# Substitutions in a minibinder against a Roseateles DUF4275 family protein

The target was a DUF4275 family protein from Roseateles sp., possibly a single domain of it.

Target sequence: MPRFNAWKFPEGIVVPGASVRHFTEAEAAALTAAWLAAFGTDRDGVKATGPKGYLWHVFSAGRYPCTAREDARSTYRLQSEAEYLVLLNGGRAAVATDALPLEVPLADYCVFPPNLAWTMAFTHEAPLDGPFFARHARFDELSKSNLALVRKKQAAEAAKAKGWP

Starting binder: MSKKEKIHKKYIRLIKKFIKNFMEDYNKQWEKFMKELDKKGGFSKEEKKKLEKEFDEKADKRFRKELKEFKERFKKEN

Here is the predicted structure of the unmutated complex.
Amino acid sequence: MPRFNAWKFPEGIVVPGASVRHFTEAEAAALTAAWLAAFGTDRDGVKATGPKGYLWHVFSAGRYPCTAREDARSTYRLQSEAEYLVLLNGGRAAVATDALPLEVPLADYCVFPPNLAWTMAFTHEAPLDGPFFARHARFDELSKSNLALVRKKQAAEAAKAKGWP
Amino acid sequence: MSKKEKIHKKYIRLIKKFIKNFMEDYNKQWEKFMKELDKKGGFSKEEKKKLEKEFDEKADKRFRKELKEFKERFKKEN
Repeated sequence: MPRFNAWKFPEGIVVPGASVRHFTEAEAAALTAAWLAAFGTDRDGVKATGPKGYLWHVFSAGRYPCTAREDARSTYRLQSEAEYLVLLNGGRAAVATDALPLEVPLADYCVFPPNLAWTMAFTHEAPLDGPFFARHARFDELSKSNLALVRKKQAAEAAKAKGWP
Repeated sequence: MSKKEKIHKKYIRLIKKFIKNFMEDYNKQWEKFMKELDKKGGFSKEEKKKLEKEFDEKADKRFRKELKEFKERFKKEN
């Protein structure tokens, strides 16, 4: 009986050389709850994730506005954030990183900035289903905050290059 | 295809191969481990569960270490 699942280690999805910060299992569960609060509520009260608990079922079930497949990938490639979270399906593992995470065709995971302004949901069923890209209901406000973080990070990098604390 | 895209595609190909090789070795070690437990005998259900958990915790640590080394080598070479 195979017991080991290599995809429970989200750092494999992180771009080589990018930063990796690990969340605890409790923190990953909290991130899953936050993700579902942002995207997981459907209009008729039906559970969005179904009995198997795949987060991307919210989108494949048509319960939240999204783009799919190559349209989603095109939007995803243009994202620029100070930090990205990678949350594995199942809610037990997550990492933070500073480069846009890779698409790995064998895994189910979500990528989003910490404030959930947007999410990409990668599926193991591509190309038949997904990936999906969606924006938070408050995208305009949240993306403005995220741009401020990017600018703050750039200023800190510039100060470091000059030797200022 | 951009240089960045070529490097990322190469990484995906190589990490899949790395994982495949690790899983093959893990399965061999697991089978050997289970055979030794059966051969010795005398373990309670709870004792077997504890030993299996310890085996998997060691595998988790080894995988994470080897994955880190793989990613460092990849970055150095690319």

All structures and binding effects described here were computed, and none was measured experimentally.

## Contacts along the target's N-terminal segment

Were the binder to take on I12L/L67F, the predicted result would be a large loss of binding. In the starting design, the first incumbent, binder Ile12 on helix 1 had grazed target Leu102, Glu103 and Pro105, and binder Leu67 on helix 2 had rested against target Glu11. The variant could not be placed reliably on the target. A bulkier ring at position 67 may have crowded the interface, but neither substitution was tested alone.

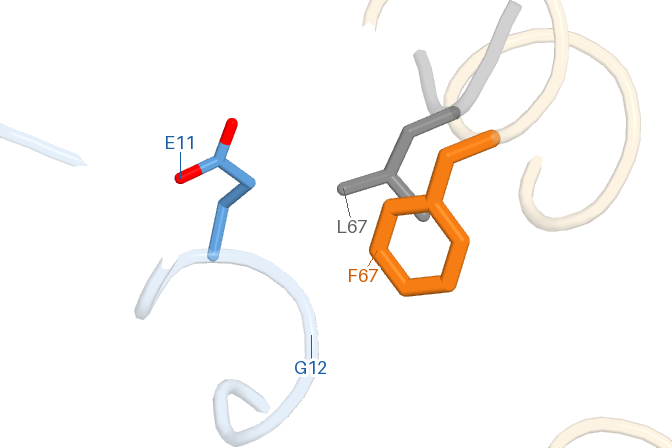
Binder substitution L67F near target Glu11 and Gly12, with the old side chain in gray, the new one in orange and target residues in blue. In every panel, a dashed line is a polar contact in that particular model; the text goes by what most predictions agree on, which may be fewer bonds.

The Y11N/F63I variant was judged strongly detrimental to predicted binding. Binder Tyr11 had hydrogen-bonded to the backbone of target Gly12 and lain against Pro16 and Leu102, while binder Phe63 had met target Phe4, Ala6 and Phe9. Again no trustworthy bound arrangement emerged. Both replacements were smaller and nonaromatic, so the loss of either broad ring surface could have been responsible.

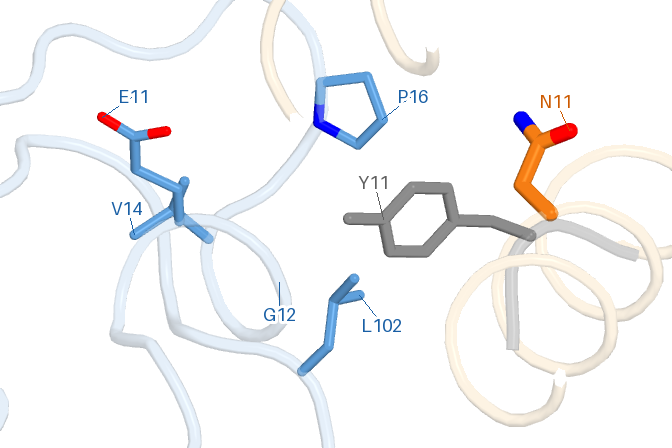
Binder substitution Y11N with target Glu11, Gly12, Val14, Pro16 and Leu102.

When W30Y/D60K was applied, the modelled hold on the target weakened. Binder Tyr30 touched target Arg3, as the tryptophan had. Binder Lys60 kept the contact with target Phe9 and added Phe4, but lost the salt bridge from Asp60 to target Lys8. Placing like charges near each other plausibly outweighed the contacts gained elsewhere, including a hydrogen bond from binder Asp56 to the target's Phe4 backbone. The starting design remained the incumbent.

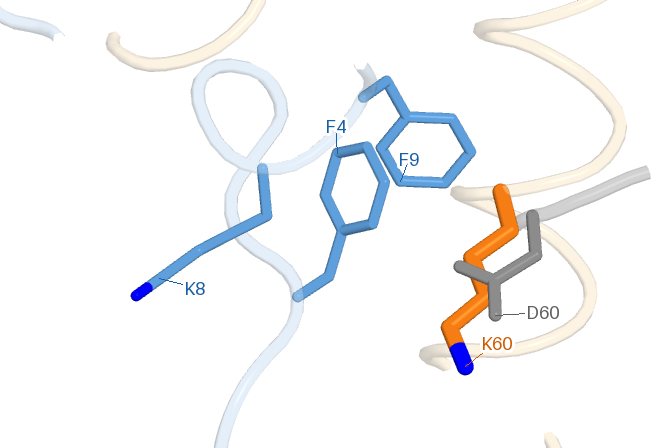
Binder substitution D60K with target Phe4, Lys8 and Phe9.

## Around the target's Gly12, Pro16 and Leu102

With I15F/K75L, predicted binding improved. Binder Ile15 had touched only target Gly12, whereas the phenylalanine also reached Trp7. Binder Leu75 retained the lysine's contact with target Gly17 and, in later models, met Pro16 too. Both substitutions offered more nonpolar surface to uncharged parts of the target, although their contributions could not be separated. This variant became the incumbent.

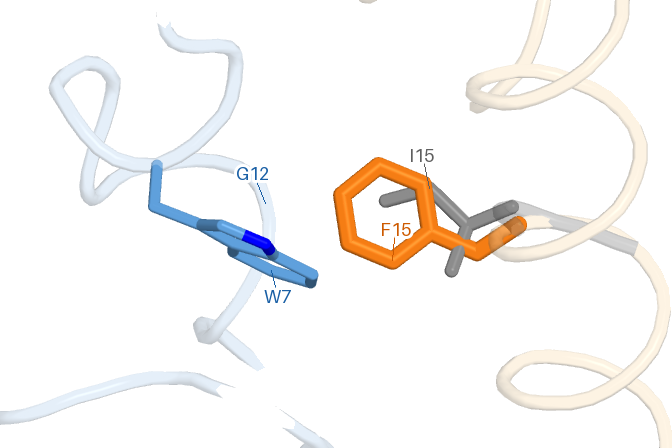
Binder substitution I15F with target Trp7 and Gly12.

Adding H8E was predicted to improve binding further. Binder His8 had contacted target Val15 and Leu102, and the glutamate kept only Leu102. No new salt bridge or hydrogen bond appeared, so the contacts did not explain the gain. Glu8 was carried forward in the new incumbent.

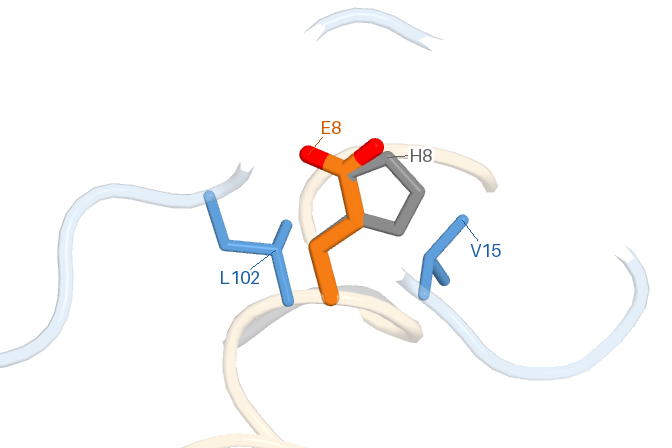
Binder substitution H8E with target Val15 and Leu102.

The computed verdict on Y11F/L75K was unfavorable. Binder Phe11 still lay against target Pro16 and Leu102 but, lacking a hydroxyl, made no hydrogen bond to the Gly12 backbone. Restoring lysine at binder position 75 kept target Gly17 and gave up Pro16. Either loss could have accounted for the decline, and the incumbent was retained.

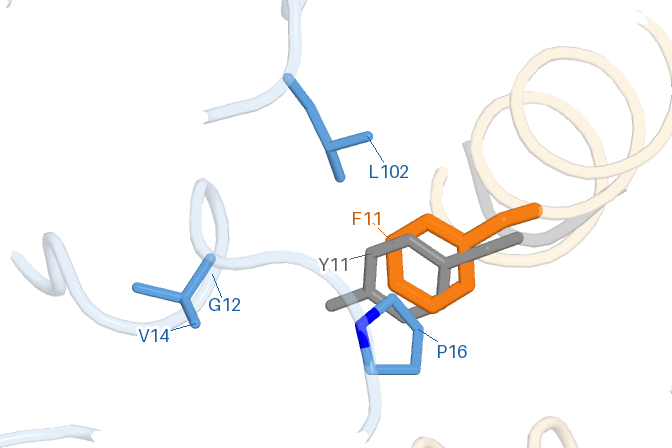
Binder substitution Y11F with target Gly12, Val14, Pro16 and Leu102.

When E8M was introduced, the predicted association weakened sharply. Binder Met8 left target Leu102 for Val15 and Pro16, and the hydrogen bond from binder Tyr11 to target Gly12 disappeared. The methionine may have settled on that nonpolar patch at the expense of the neighboring tyrosine's alignment. Both histidine and methionine had touched target Val15, yet the model preferred glutamate, which did not; Glu8 stayed.

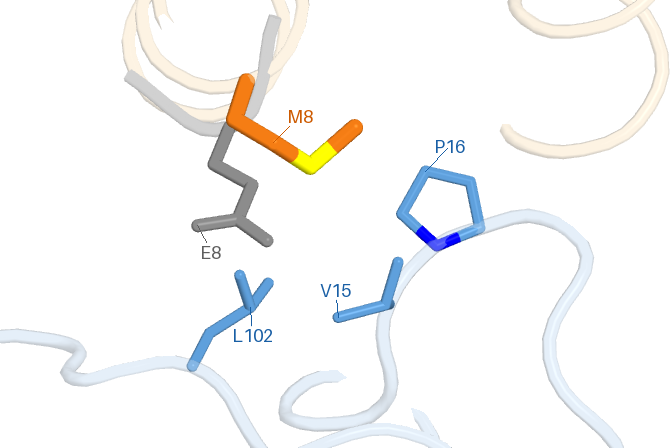
Binder substitution E8M with target Val15, Pro16 and Leu102.

As for D60E/L75Q, modelled binding suffered. Binder Glu60 touched target Phe4 and Phe9 but, despite keeping the negative charge, did not reproduce the salt bridge to Lys8, perhaps because the longer side chain misplaced its carboxylate. The polar binder Gln75 kept target Pro16 and lost Gly17. New contacts from helix 1 to target Val104 and Ala6 did not compensate, and the pair was dropped.

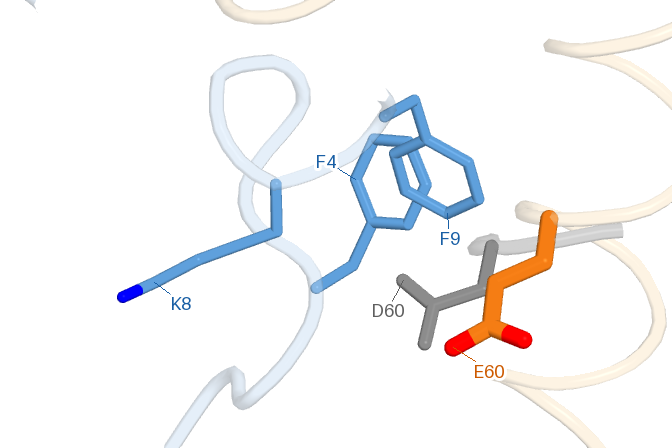
Binder substitution D60E with target Phe4, Lys8 and Phe9.

## The edge beside the target's Pro2 and Arg3

Were M23E/W30F adopted, essentially no change in binding would be expected. Binder position 23 exchanged the methionine's contact with target Phe4 for a glutamate contact with Pro2. Binder Trp30 had no persistent partner in this incumbent, whereas Phe30 met target Arg3, as did binder Tyr26. Tolerance of a new charge suggested that position 23 was partly exposed to solvent. The incumbent was unchanged.

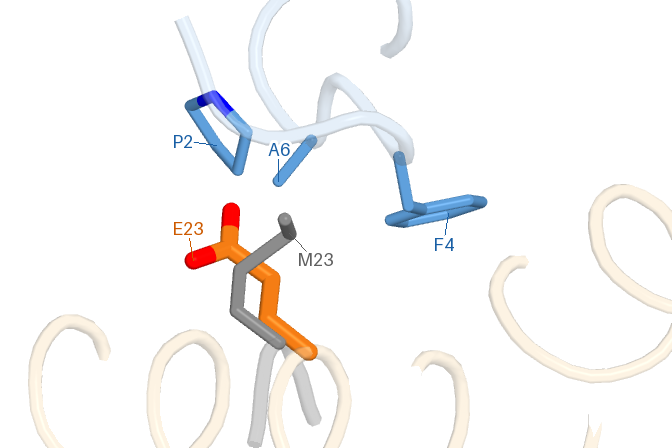
Binder substitution M23E with target Pro2, Phe4 and Ala6.

Assessed alone, W30F was inconsequential for predicted binding. The smaller ring only brushed target Met1 and Arg3, while binder Phe15 picked up target Val104. This implied that the indole at binder position 30 contributed little, and that the preceding variant had probably not concealed opposing effects. Trp30 was retained.

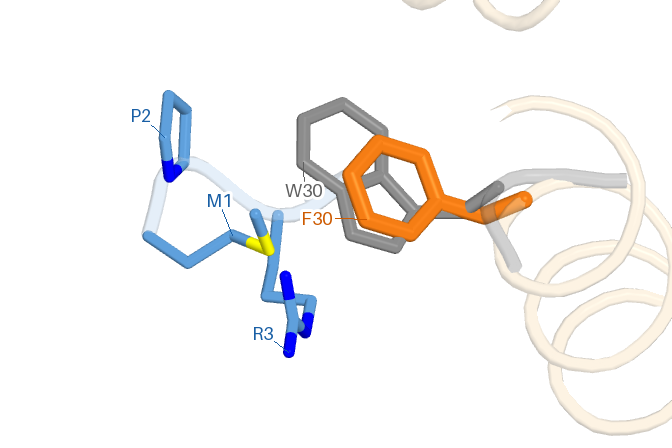
Binder substitution W30F with target Met1, Pro2 and Arg3.

When F15L/M23E/W30F was applied, computed binding remained about the same. Binder Leu15 kept target Trp7 but lost Gly12. Binder Glu23 made only fleeting contact with target Pro2, Phe4 and Ala6, while target Arg3 met binder Phe30 and Tyr26 and formed a salt bridge with binder Glu52. Since M23E/W30F had itself been neutral, an aromatic ring seemed unnecessary at binder position 15 in this background. The incumbent stood.

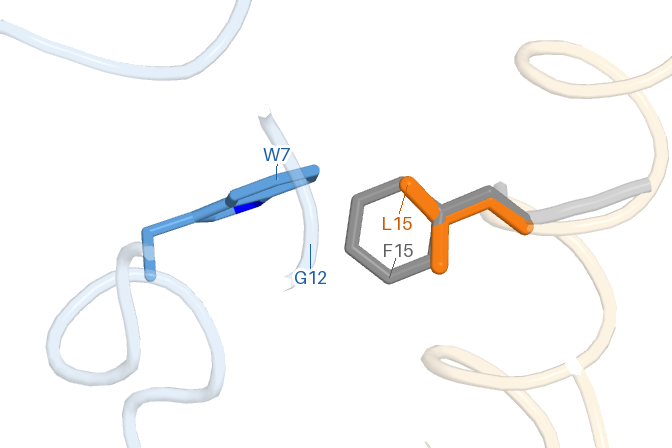
Binder substitution F15L with target Trp7 and Gly12.

## Across the interface, from the target's Phe4 to Pro105

In the case of M23Y/K71I, predicted binding suffered severely. Binder Tyr23 touched target Pro2, Phe4 and Ala6 and hydrogen-bonded to the Ala6 backbone, although binder Ile19 lost target Trp7. Binder Ile71 preserved contact with target Pro16 but could not replace the lysine's hydrogen bonds to the backbone of Glu11 and Val14. Leaving those backbone groups without their partner was a likely cause, though disruption by the bulky tyrosine could not be excluded. Neither substitution was kept.

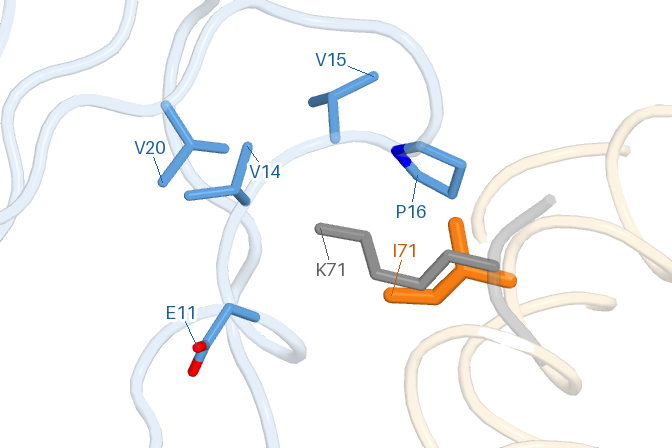
Binder substitution K71I with target Glu11, Val14, Val15, Pro16 and Val20.

Installing I12Q/F63L would, by prediction, cause a large loss of binding. Binder Gln12 traded the isoleucine's nonpolar contact with target Leu102 for a hydrogen bond to the Glu103 backbone. Binder Leu63 still reached target Phe4, Ala6 and Phe9, but presumably filled the space between them less well than a phenyl ring. This echoed the variant containing F63I, although neither isolated position 63. The incumbent was retained.

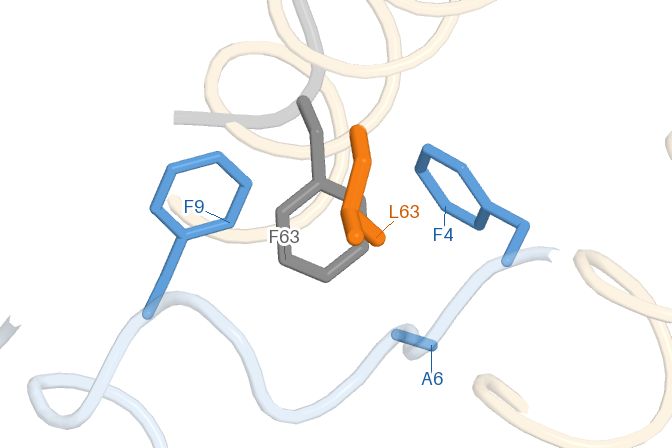
Binder substitution F63L with target Phe4, Ala6 and Phe9.

The I12V/K16L/M34Q variant was judged beneficial to predicted binding. Binder Val12 maintained contact with target Leu102. Binder Leu16 kept the lysine's contact with target Pro105 and added Trp7, while binder Phe15 moved from target Trp7 to Val104. Binder position 34 had no lasting target contact as either methionine or glutamine. A more continuous nonpolar surface against the target's Trp7 and its Leu102 to Pro105 loop may have explained the gain, but no substitution could be credited individually. All three entered the incumbent.

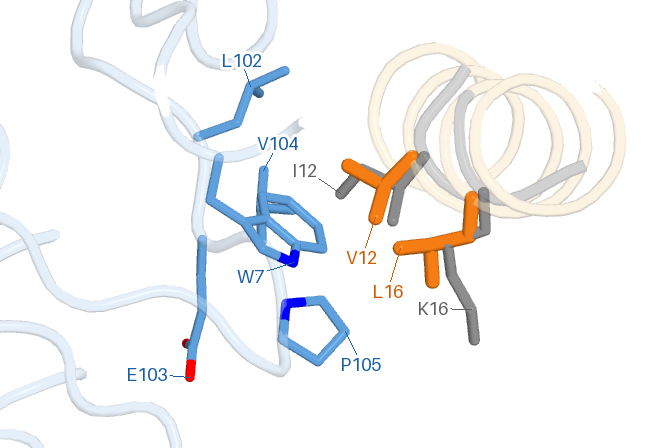
Binder substitutions I12V and K16L with target Trp7, Leu102, Glu103, Val104 and Pro105.

When M23I was applied, modelled binding was effectively unchanged. Binder Ile23 only skimmed target Pro2 and Phe4, where methionine had rested against Phe4, and binder Tyr26 gained target Arg3. As with glutamate, loosening this contact appeared to cost little. Met23 was retained.

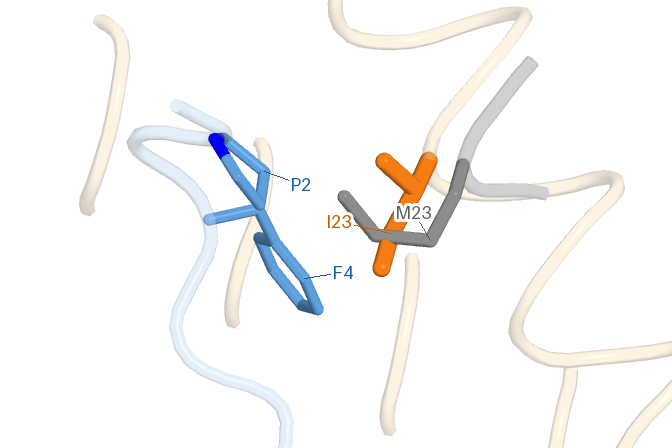
Binder substitution M23I with target Pro2 and Phe4.

## The complete interface

The best design overall carried H8E/I12V/I15F/K16L/M34Q/K75L. It was predicted to bind far better than the starting design, and its interface was modelled with confidence.

Final binder: MSKKEKIEKKYVRLFLKFIKNFMEDYNKQWEKFQKELDKKGGFSKEEKKKLEKEFDEKADKRFRKELKEFKERFLKEN

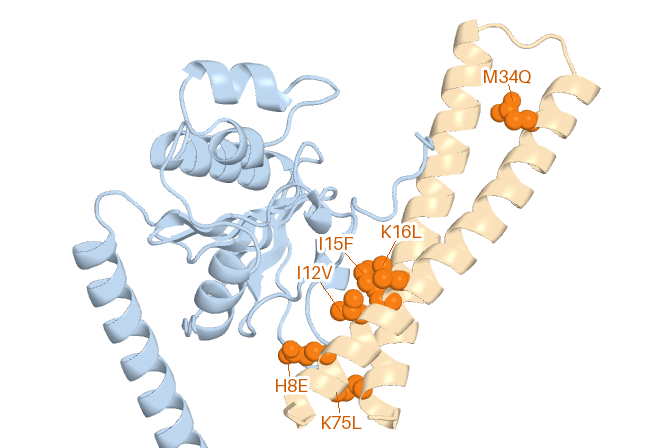
The final complex, with the target in pale blue, the binder in pale orange and side chains that differ from the start as orange spheres.

The predictions favored a largely nonpolar face with well-placed polar anchors. Binder Phe63 met target Phe4, Ala6 and Phe9, flanked by binder Ile19, Phe22 and Tyr26, while binder Leu67 lay against target Glu11 and Gly12. Binder Val12, Phe15 or possibly Leu15, and Leu16 suited the surface formed by target Trp7, Leu102, Val104 and Pro105. Binder Phe74 and Leu75 covered target Pro16, with the leucine extending to Gly17.

Among polar groups, the predictions favored binder Tyr11 and Lys71 as hydrogen-bond donors to the target backbone from Glu11 to Val14, and the short binder Asp60 opposite target Lys8. Binder Arg64 paired with target Glu11 but was never varied. Glutamate was preferred at binder position 8, for unclear reasons. Binder position 23 tolerated glutamate or isoleucine, and position 30 tolerated phenylalanine.

The clearest substitution to avoid was methionine at binder position 8. The predictions also disfavored variants that removed the donors at binder positions 11 or 71, replaced Asp60, shrank Phe63, enlarged Leu67, or made positions 12 or 75 polar, although each of these changes was tested only alongside another.